# Side chains at the interface of a minibinder and a putative GAF sensor protein

Our target is a putative GAF sensor protein from Desulfovibrionaceae.

Target sequence: MGATRLYKAIYEITRSVNSSLEPKKVLSTIAEKVATVMELKGCFIRLLDRTGETLLADASYGLSERYEQKGPVEVAKSLLDQEVLQGKIVNIPDVRSDKRFQYPEEAAKEGLVSLVVLPLTARGEKVTGVLRVYSGQLREFSEEELDFLKCVADLSGLALENARMFHALKRASELANDYIYRMDD

Starting binder sequence: MDFKKLTFEERVYIYNMSKILVIFLGKLQRLIKKRGVKDQELVQGIKDLKQEYKEEAAYLLSEINQ

Predicted complex (target, then binder):
């Protein structure tokens, strides 16, 4: 009943990911495609900082600037994210009444109701971020929809790790160039 | 994309992305088979794309090692 549409969307995402040299645009494209294909209110990708204490905003679609900019999520204060960072998928049918969700008033203002959160992993090991999808109404997610989200989360995690490696290589190259420039004076 | 005009760092990025996508498309093939998907254009498209990225990765690897 719609599983073929979801698999075609994954195929299209794969093609989009390979055509870009800008990792942030890759994750934004993923967030947009997830939200549009599944007819969701919004999608938000957050990345774990180096200390593991904070989830930072990275890419989103379908959410207002106010909601996107409400600030980082402290892991210690988010029971939901603590479970996800242990590798669990968390489904909250209604964020307005679930105490695991940190910002229920902001979610209500944004018109968010149902939430699924998936871990982003690199090579199936360490969780490096979260994929959040929001429905504007009470919604149950089918097994096919969860399979789609798992596939997208896996791709997002791998793309993120590649982005970090790319930025590290560019920084190292820039430092080496600065050093060589001084030596040639 | 013109691979000859990429910097070293860009070649490494595209190489790694191609490798990631080969693994990912392999997983997608297994999922589609498990779920009994009959859309042959999709099935063939995934197979062709996976092969394209394998060839891309091989080419880029040879360039990185030079």

Every structure and every shift in binding that we discuss comes from prediction, not from measurement.

## Along the binder's first helix

We begin with Y to S at position 13 of the binder, and predicted affinity holds steady. The tyrosine lies against the target's L21, P23, N162 and F166. Serine gives up L21 and P23, but it still touches F166, keeps the backbone hydrogen bond to N162 and adds another to that residue. The polar gain may offset the lost packing. The starting design remains our template, the sequence on which we make the next change.

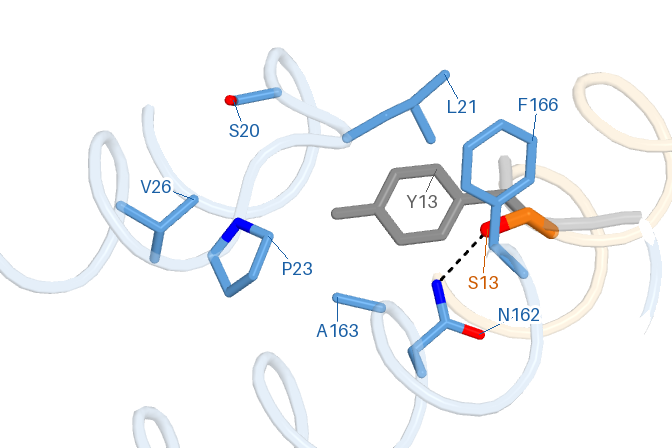
Y to S at binder position 13, with the old side chain in gray, the new one in orange and target residues including L21, P23, N162 and F166 in blue. These views use one predicted model apiece and draw its polar contacts as dashes; only those that persist from model to model count as bonds in the text.

Next comes R to H at position 35, which is predicted to stabilize the complex greatly. Here, at the end of the helix, arginine rests on the target's Y7 and forms a salt bridge with D147. Histidine hydrogen-bonds to D147 and settles against E143 and E144, so a compact polar ring may fit this acidic patch better than a long, flexible cation. Other contacts shift too: the binder's F24 leaves the target's I10 and picks up T14 and V152. This mutant becomes the template.

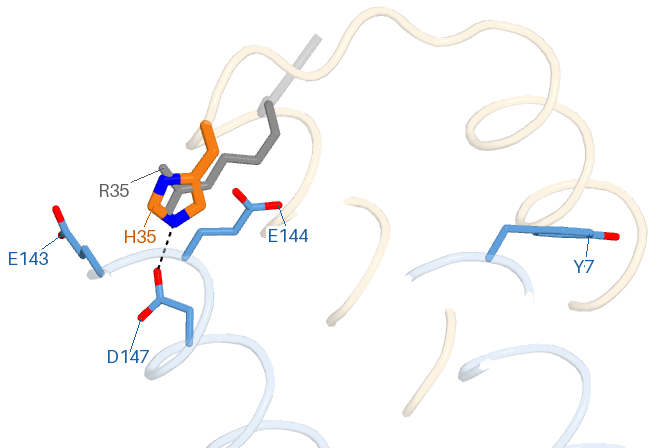
R to H at binder position 35, beside the target's Y7, E143, E144 and D147.

With L to S at position 21, predicted affinity decreases. This mid-helix leucine covers the target's T14 and N18, whereas serine offers only a hydrogen bond to N18. Farther along, the binder's F24 loses the target's V152, and the binder's L28 loses the target's F148 and C151. The cost may lie partly in that wider rearrangement, and we keep leucine.

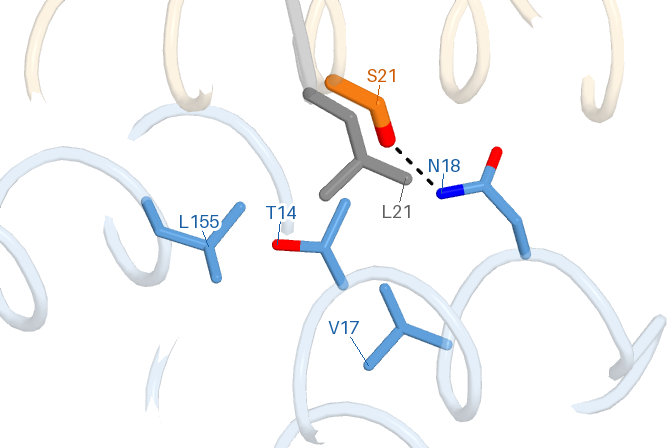
L to S at binder position 21, with the target's T14, V17, N18 and L155.

## The second helix and the connecting loop

On the second helix, E to Q at position 56 leaves predicted affinity about where it was. Both side chains hydrogen-bond to the target's N18, which suggests that this neutral partner has no need of a charge. The template keeps glutamate.

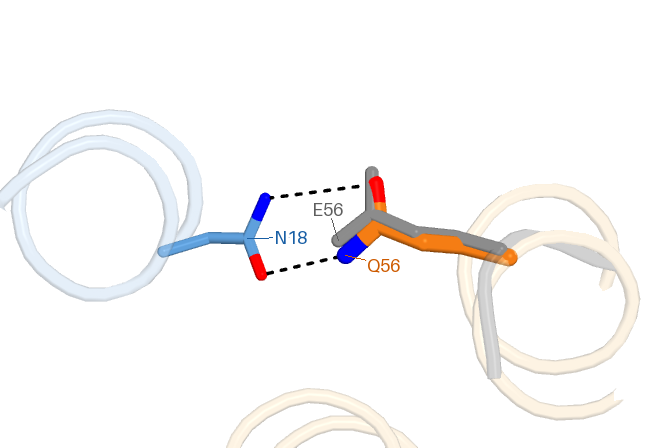
E to Q at binder position 56, next to the target's N18.

Now take L to R at position 42, a change with no clear effect on predicted affinity. Early in the second helix, leucine touches the target's A3 and Y7. Arginine retains Y7, perhaps because its hydrocarbon stem can stand in for leucine, and the binder's I46 now reaches that ring as well. We stay with leucine.

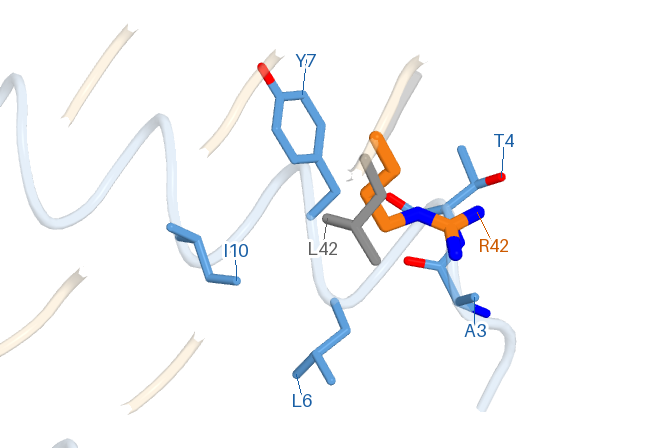
L to R at binder position 42, among the target's A3, T4, L6, Y7 and I10.

A turn farther on, I to V at position 46 is predicted to destabilize the complex. Isoleucine reaches the target's I10, while valine, one carbon smaller, meets Y11 instead. Meanwhile the binder's L28 and L31 both lose the target's F148. A small trim on one helix thus seems to alter how the other sits, and isoleucine stays.

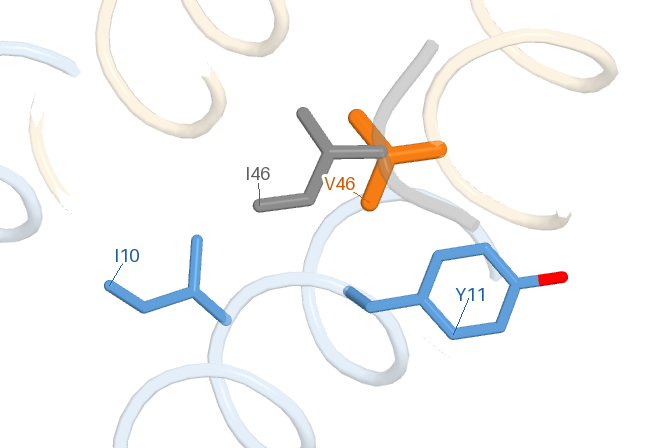
I to V at binder position 46, with the target's I10 and Y11.

For E to N at position 52, predicted affinity is essentially unchanged. Glutamate forms a salt bridge from the second helix to the target's R15, and the shorter, neutral asparagine finds no lasting partner. Water competes well for charged groups, which may be why this bridge counts for little. The change is not carried forward.

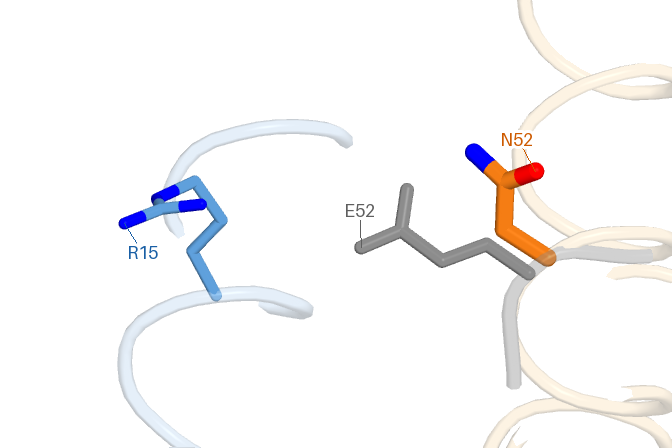
E to N at binder position 52, near the target's R15.

In the loop, D to R at position 39 is predicted neither to stabilize nor to destabilize the complex. Either residue touches the target's A3, although the binder's L42 loses that contact in the mutant. Alanine has no charge, which may explain why the reversal is tolerated. Aspartate remains.

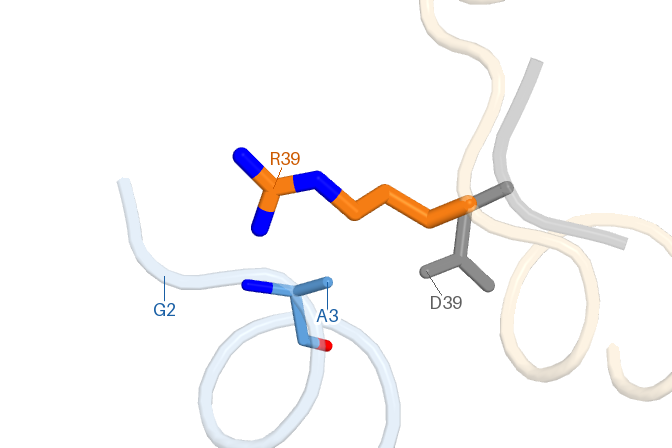
D to R at binder position 39, alongside the target's G2 and A3.

## The middle of the first helix

We turn to F to I at position 24, and predicted affinity increases. The phenylalanine lies among the target's T14, C151, V152 and L155; isoleucine keeps L155 and adds D154. Notice the neighbors, too. The binder's K27 now meets the target's D154, and the binder's L28 trades the target's F148 and C151 for Y7 and Y11. A smaller, branched hydrophobe plausibly lets the helix seat more comfortably. Our template now carries both H35 and I24.

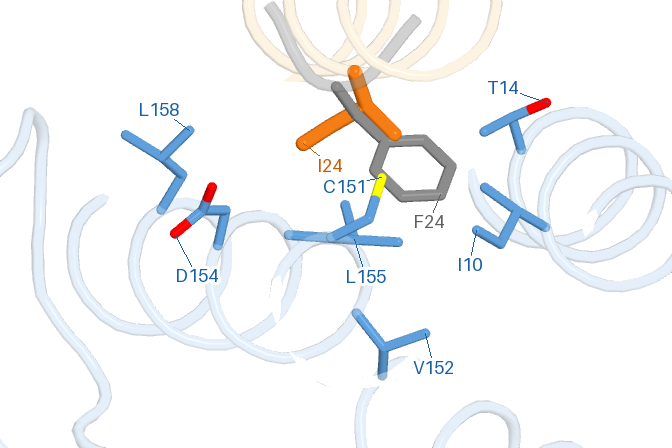
F to I at binder position 24, with target residues including T14, C151, V152, D154 and L155.

## Around the target's N18

On this template, E to Q at position 56 again makes little difference to predicted affinity. Acid and amide alike hydrogen-bond to the target's N18, so the charge looks dispensable in both backgrounds. We leave glutamate in place.

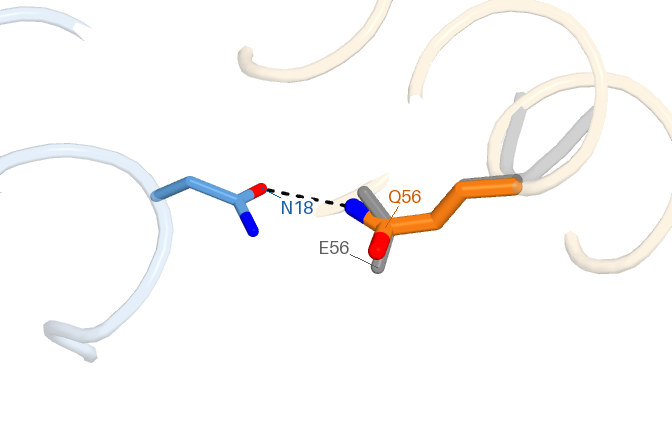
E to Q at binder position 56, shown with the target's N18.

What about Y to F at position 53? Predicted affinity stays level. Removing the hydroxyl removes a hydrogen bond to the backbone of the target's T14, but the ring, projecting from the second helix, still leans on T14 and N18. That bond apparently adds little, and the template is unaltered.

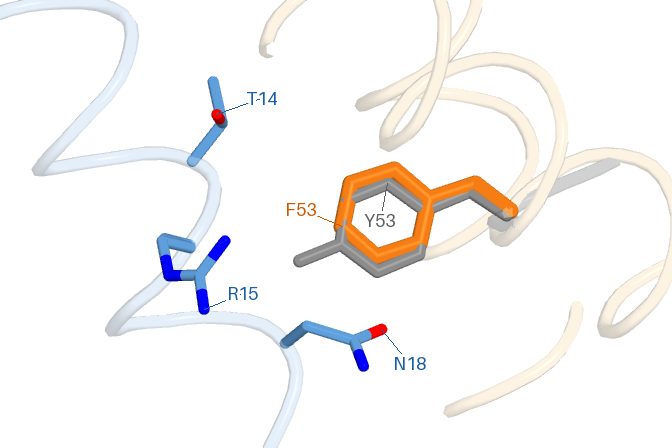
Y to F at binder position 53, beside the target's T14, R15 and N18.

Back on the first helix, I to M at position 14 gives much the same predicted affinity. Methionine keeps isoleucine's contact with L21 in a target loop and extends to N18. Against that, the binder's I46 loses the target's Y11, and the binder's Y53 loses its bond to the target's T14. These effects may cancel, and we retain isoleucine.

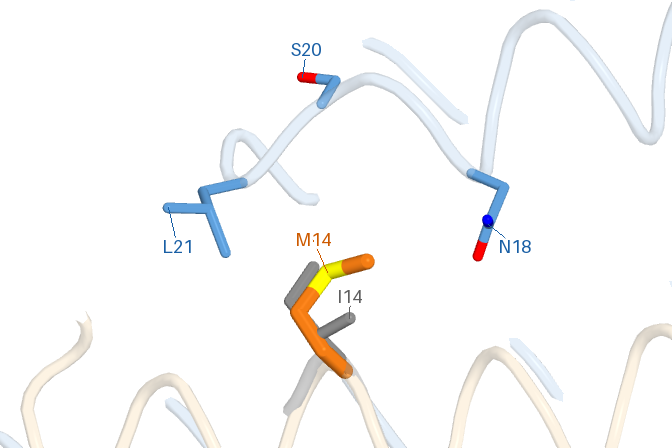
I to M at binder position 14, with the target's N18, S20 and L21.

One turn along, S to A at position 18 is neutral for predicted affinity. Both small residues merely graze the target's N18, so the hydroxyl probably has little to do. The binder's M17 slips off the target's A159 at no evident cost. Serine stays.

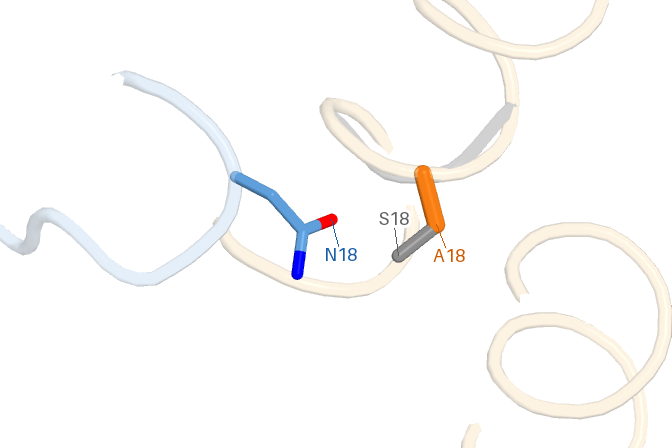
S to A at binder position 18, near the target's N18.

We revisit L to S at position 21, now with I24 in the binder, and predicted affinity hardly moves. Serine exchanges leucine's packing against the target's T14, V17 and N18 for a hydrogen bond to N18. Recall that this change was costly alongside F24. One reading is that it disturbed packing around the target's F148, C151 and V152, on which the present template no longer relies in the same way. We still keep leucine.

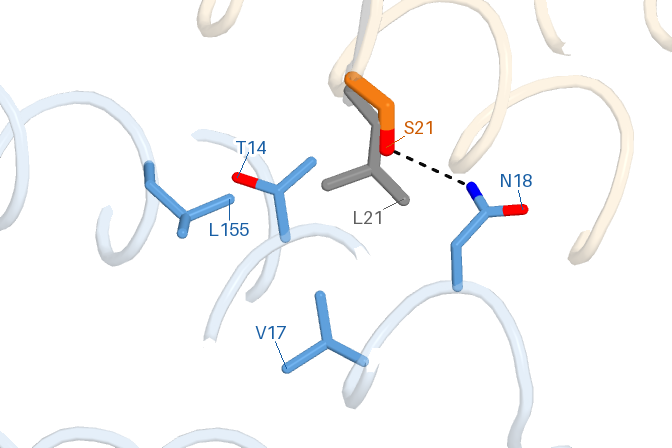
L to S at binder position 21, among the target's T14, V17, N18 and L155.

## Facing the target's L158 and A159

Changing I to E at position 23 brings no appreciable shift in predicted affinity. This first-helix isoleucine has no persistent contact with the target, while glutamate forms a salt bridge with the target's R123. The attraction may only repay the cost of drawing the charges out of water, and the template stands.

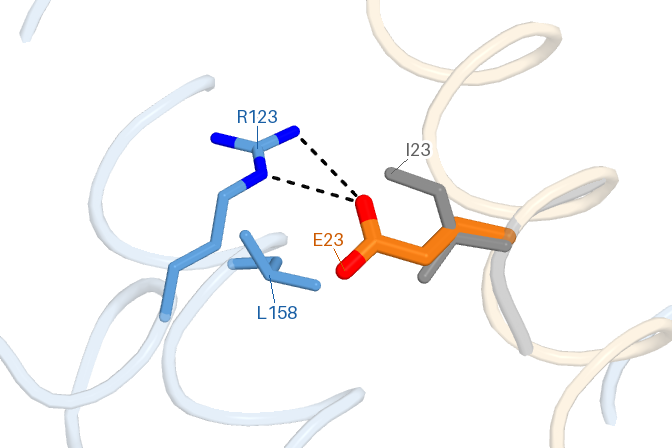
I to E at binder position 23, with the target's R123 and L158.

The mutant with M to S at position 17 is predicted to destabilize the complex severely. Methionine reaches from the first helix to the target's A159; serine instead hydrogen-bonds to the target's N18. Next door, the binder's N16 loses its packing and hydrogen bond with the target's N162. Since the A159 contact vanished harmlessly in the position 18 mutant, its loss alone cannot explain this. More likely, removing a long nonpolar side chain leaves a gap and unsettles the neighbors. Methionine stays.

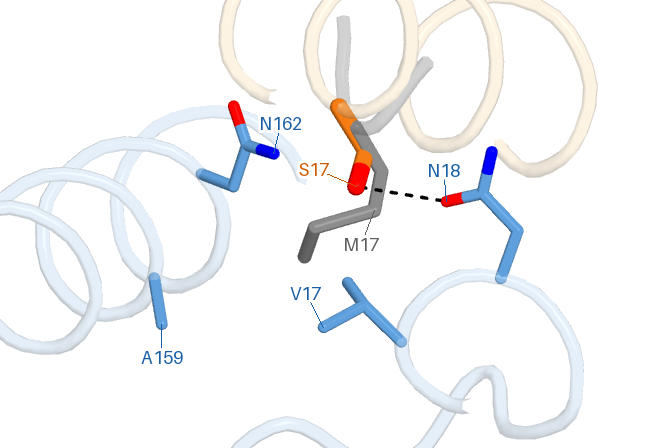
M to S at binder position 17, with the target's V17, N18, A159 and N162.

## The interface as a whole

The best design overall combines R to H at position 35 with F to I at position 24. Its interface is modelled with confidence, and its predicted affinity is far above that of the start.

Final binder sequence: MDFKKLTFEERVYIYNMSKILVIILGKLQRLIKKHGVKDQELVQGIKDLKQEYKEEAAYLLSEINQ

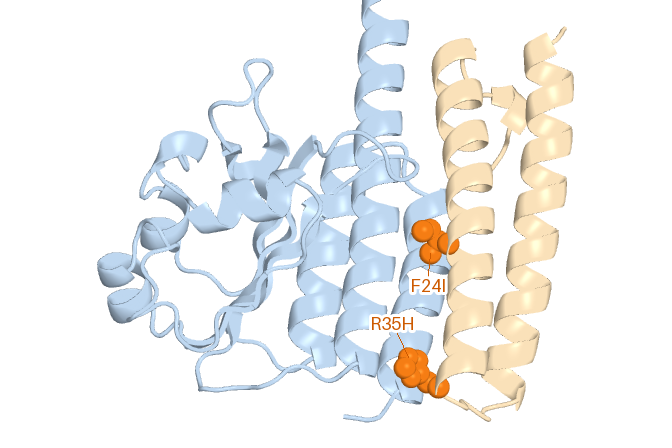
The whole final complex, with the target in pale blue, the binder in pale orange and the changed side chains, I24 and H35, as orange spheres.

So what does this target want? The predictions favor a largely nonpolar stripe along the binder's first helix. They favor a long side chain such as methionine at 17, near the target's A159, and isoleucine over phenylalanine at 24, against the target's D154 and L155. At 35 they strongly prefer histidine to arginine, facing the target's acidic E143, E144 and D147. On the second helix, they favor the full reach of isoleucine at 46.

The changes to avoid are serine at 17 and, in the background tested, valine at 46. Leucine is the safer choice at 21, where tolerance of serine depends on the residue at 24. Binder positions 13, 14, 18, 39, 42, 53 and 56 accept the individual changes tried, and neither adding a salt bridge at 23 nor removing one at 52 matters much. Here, predicted affinity appears to follow the size and fit of a few side chains more than the pairing of charges.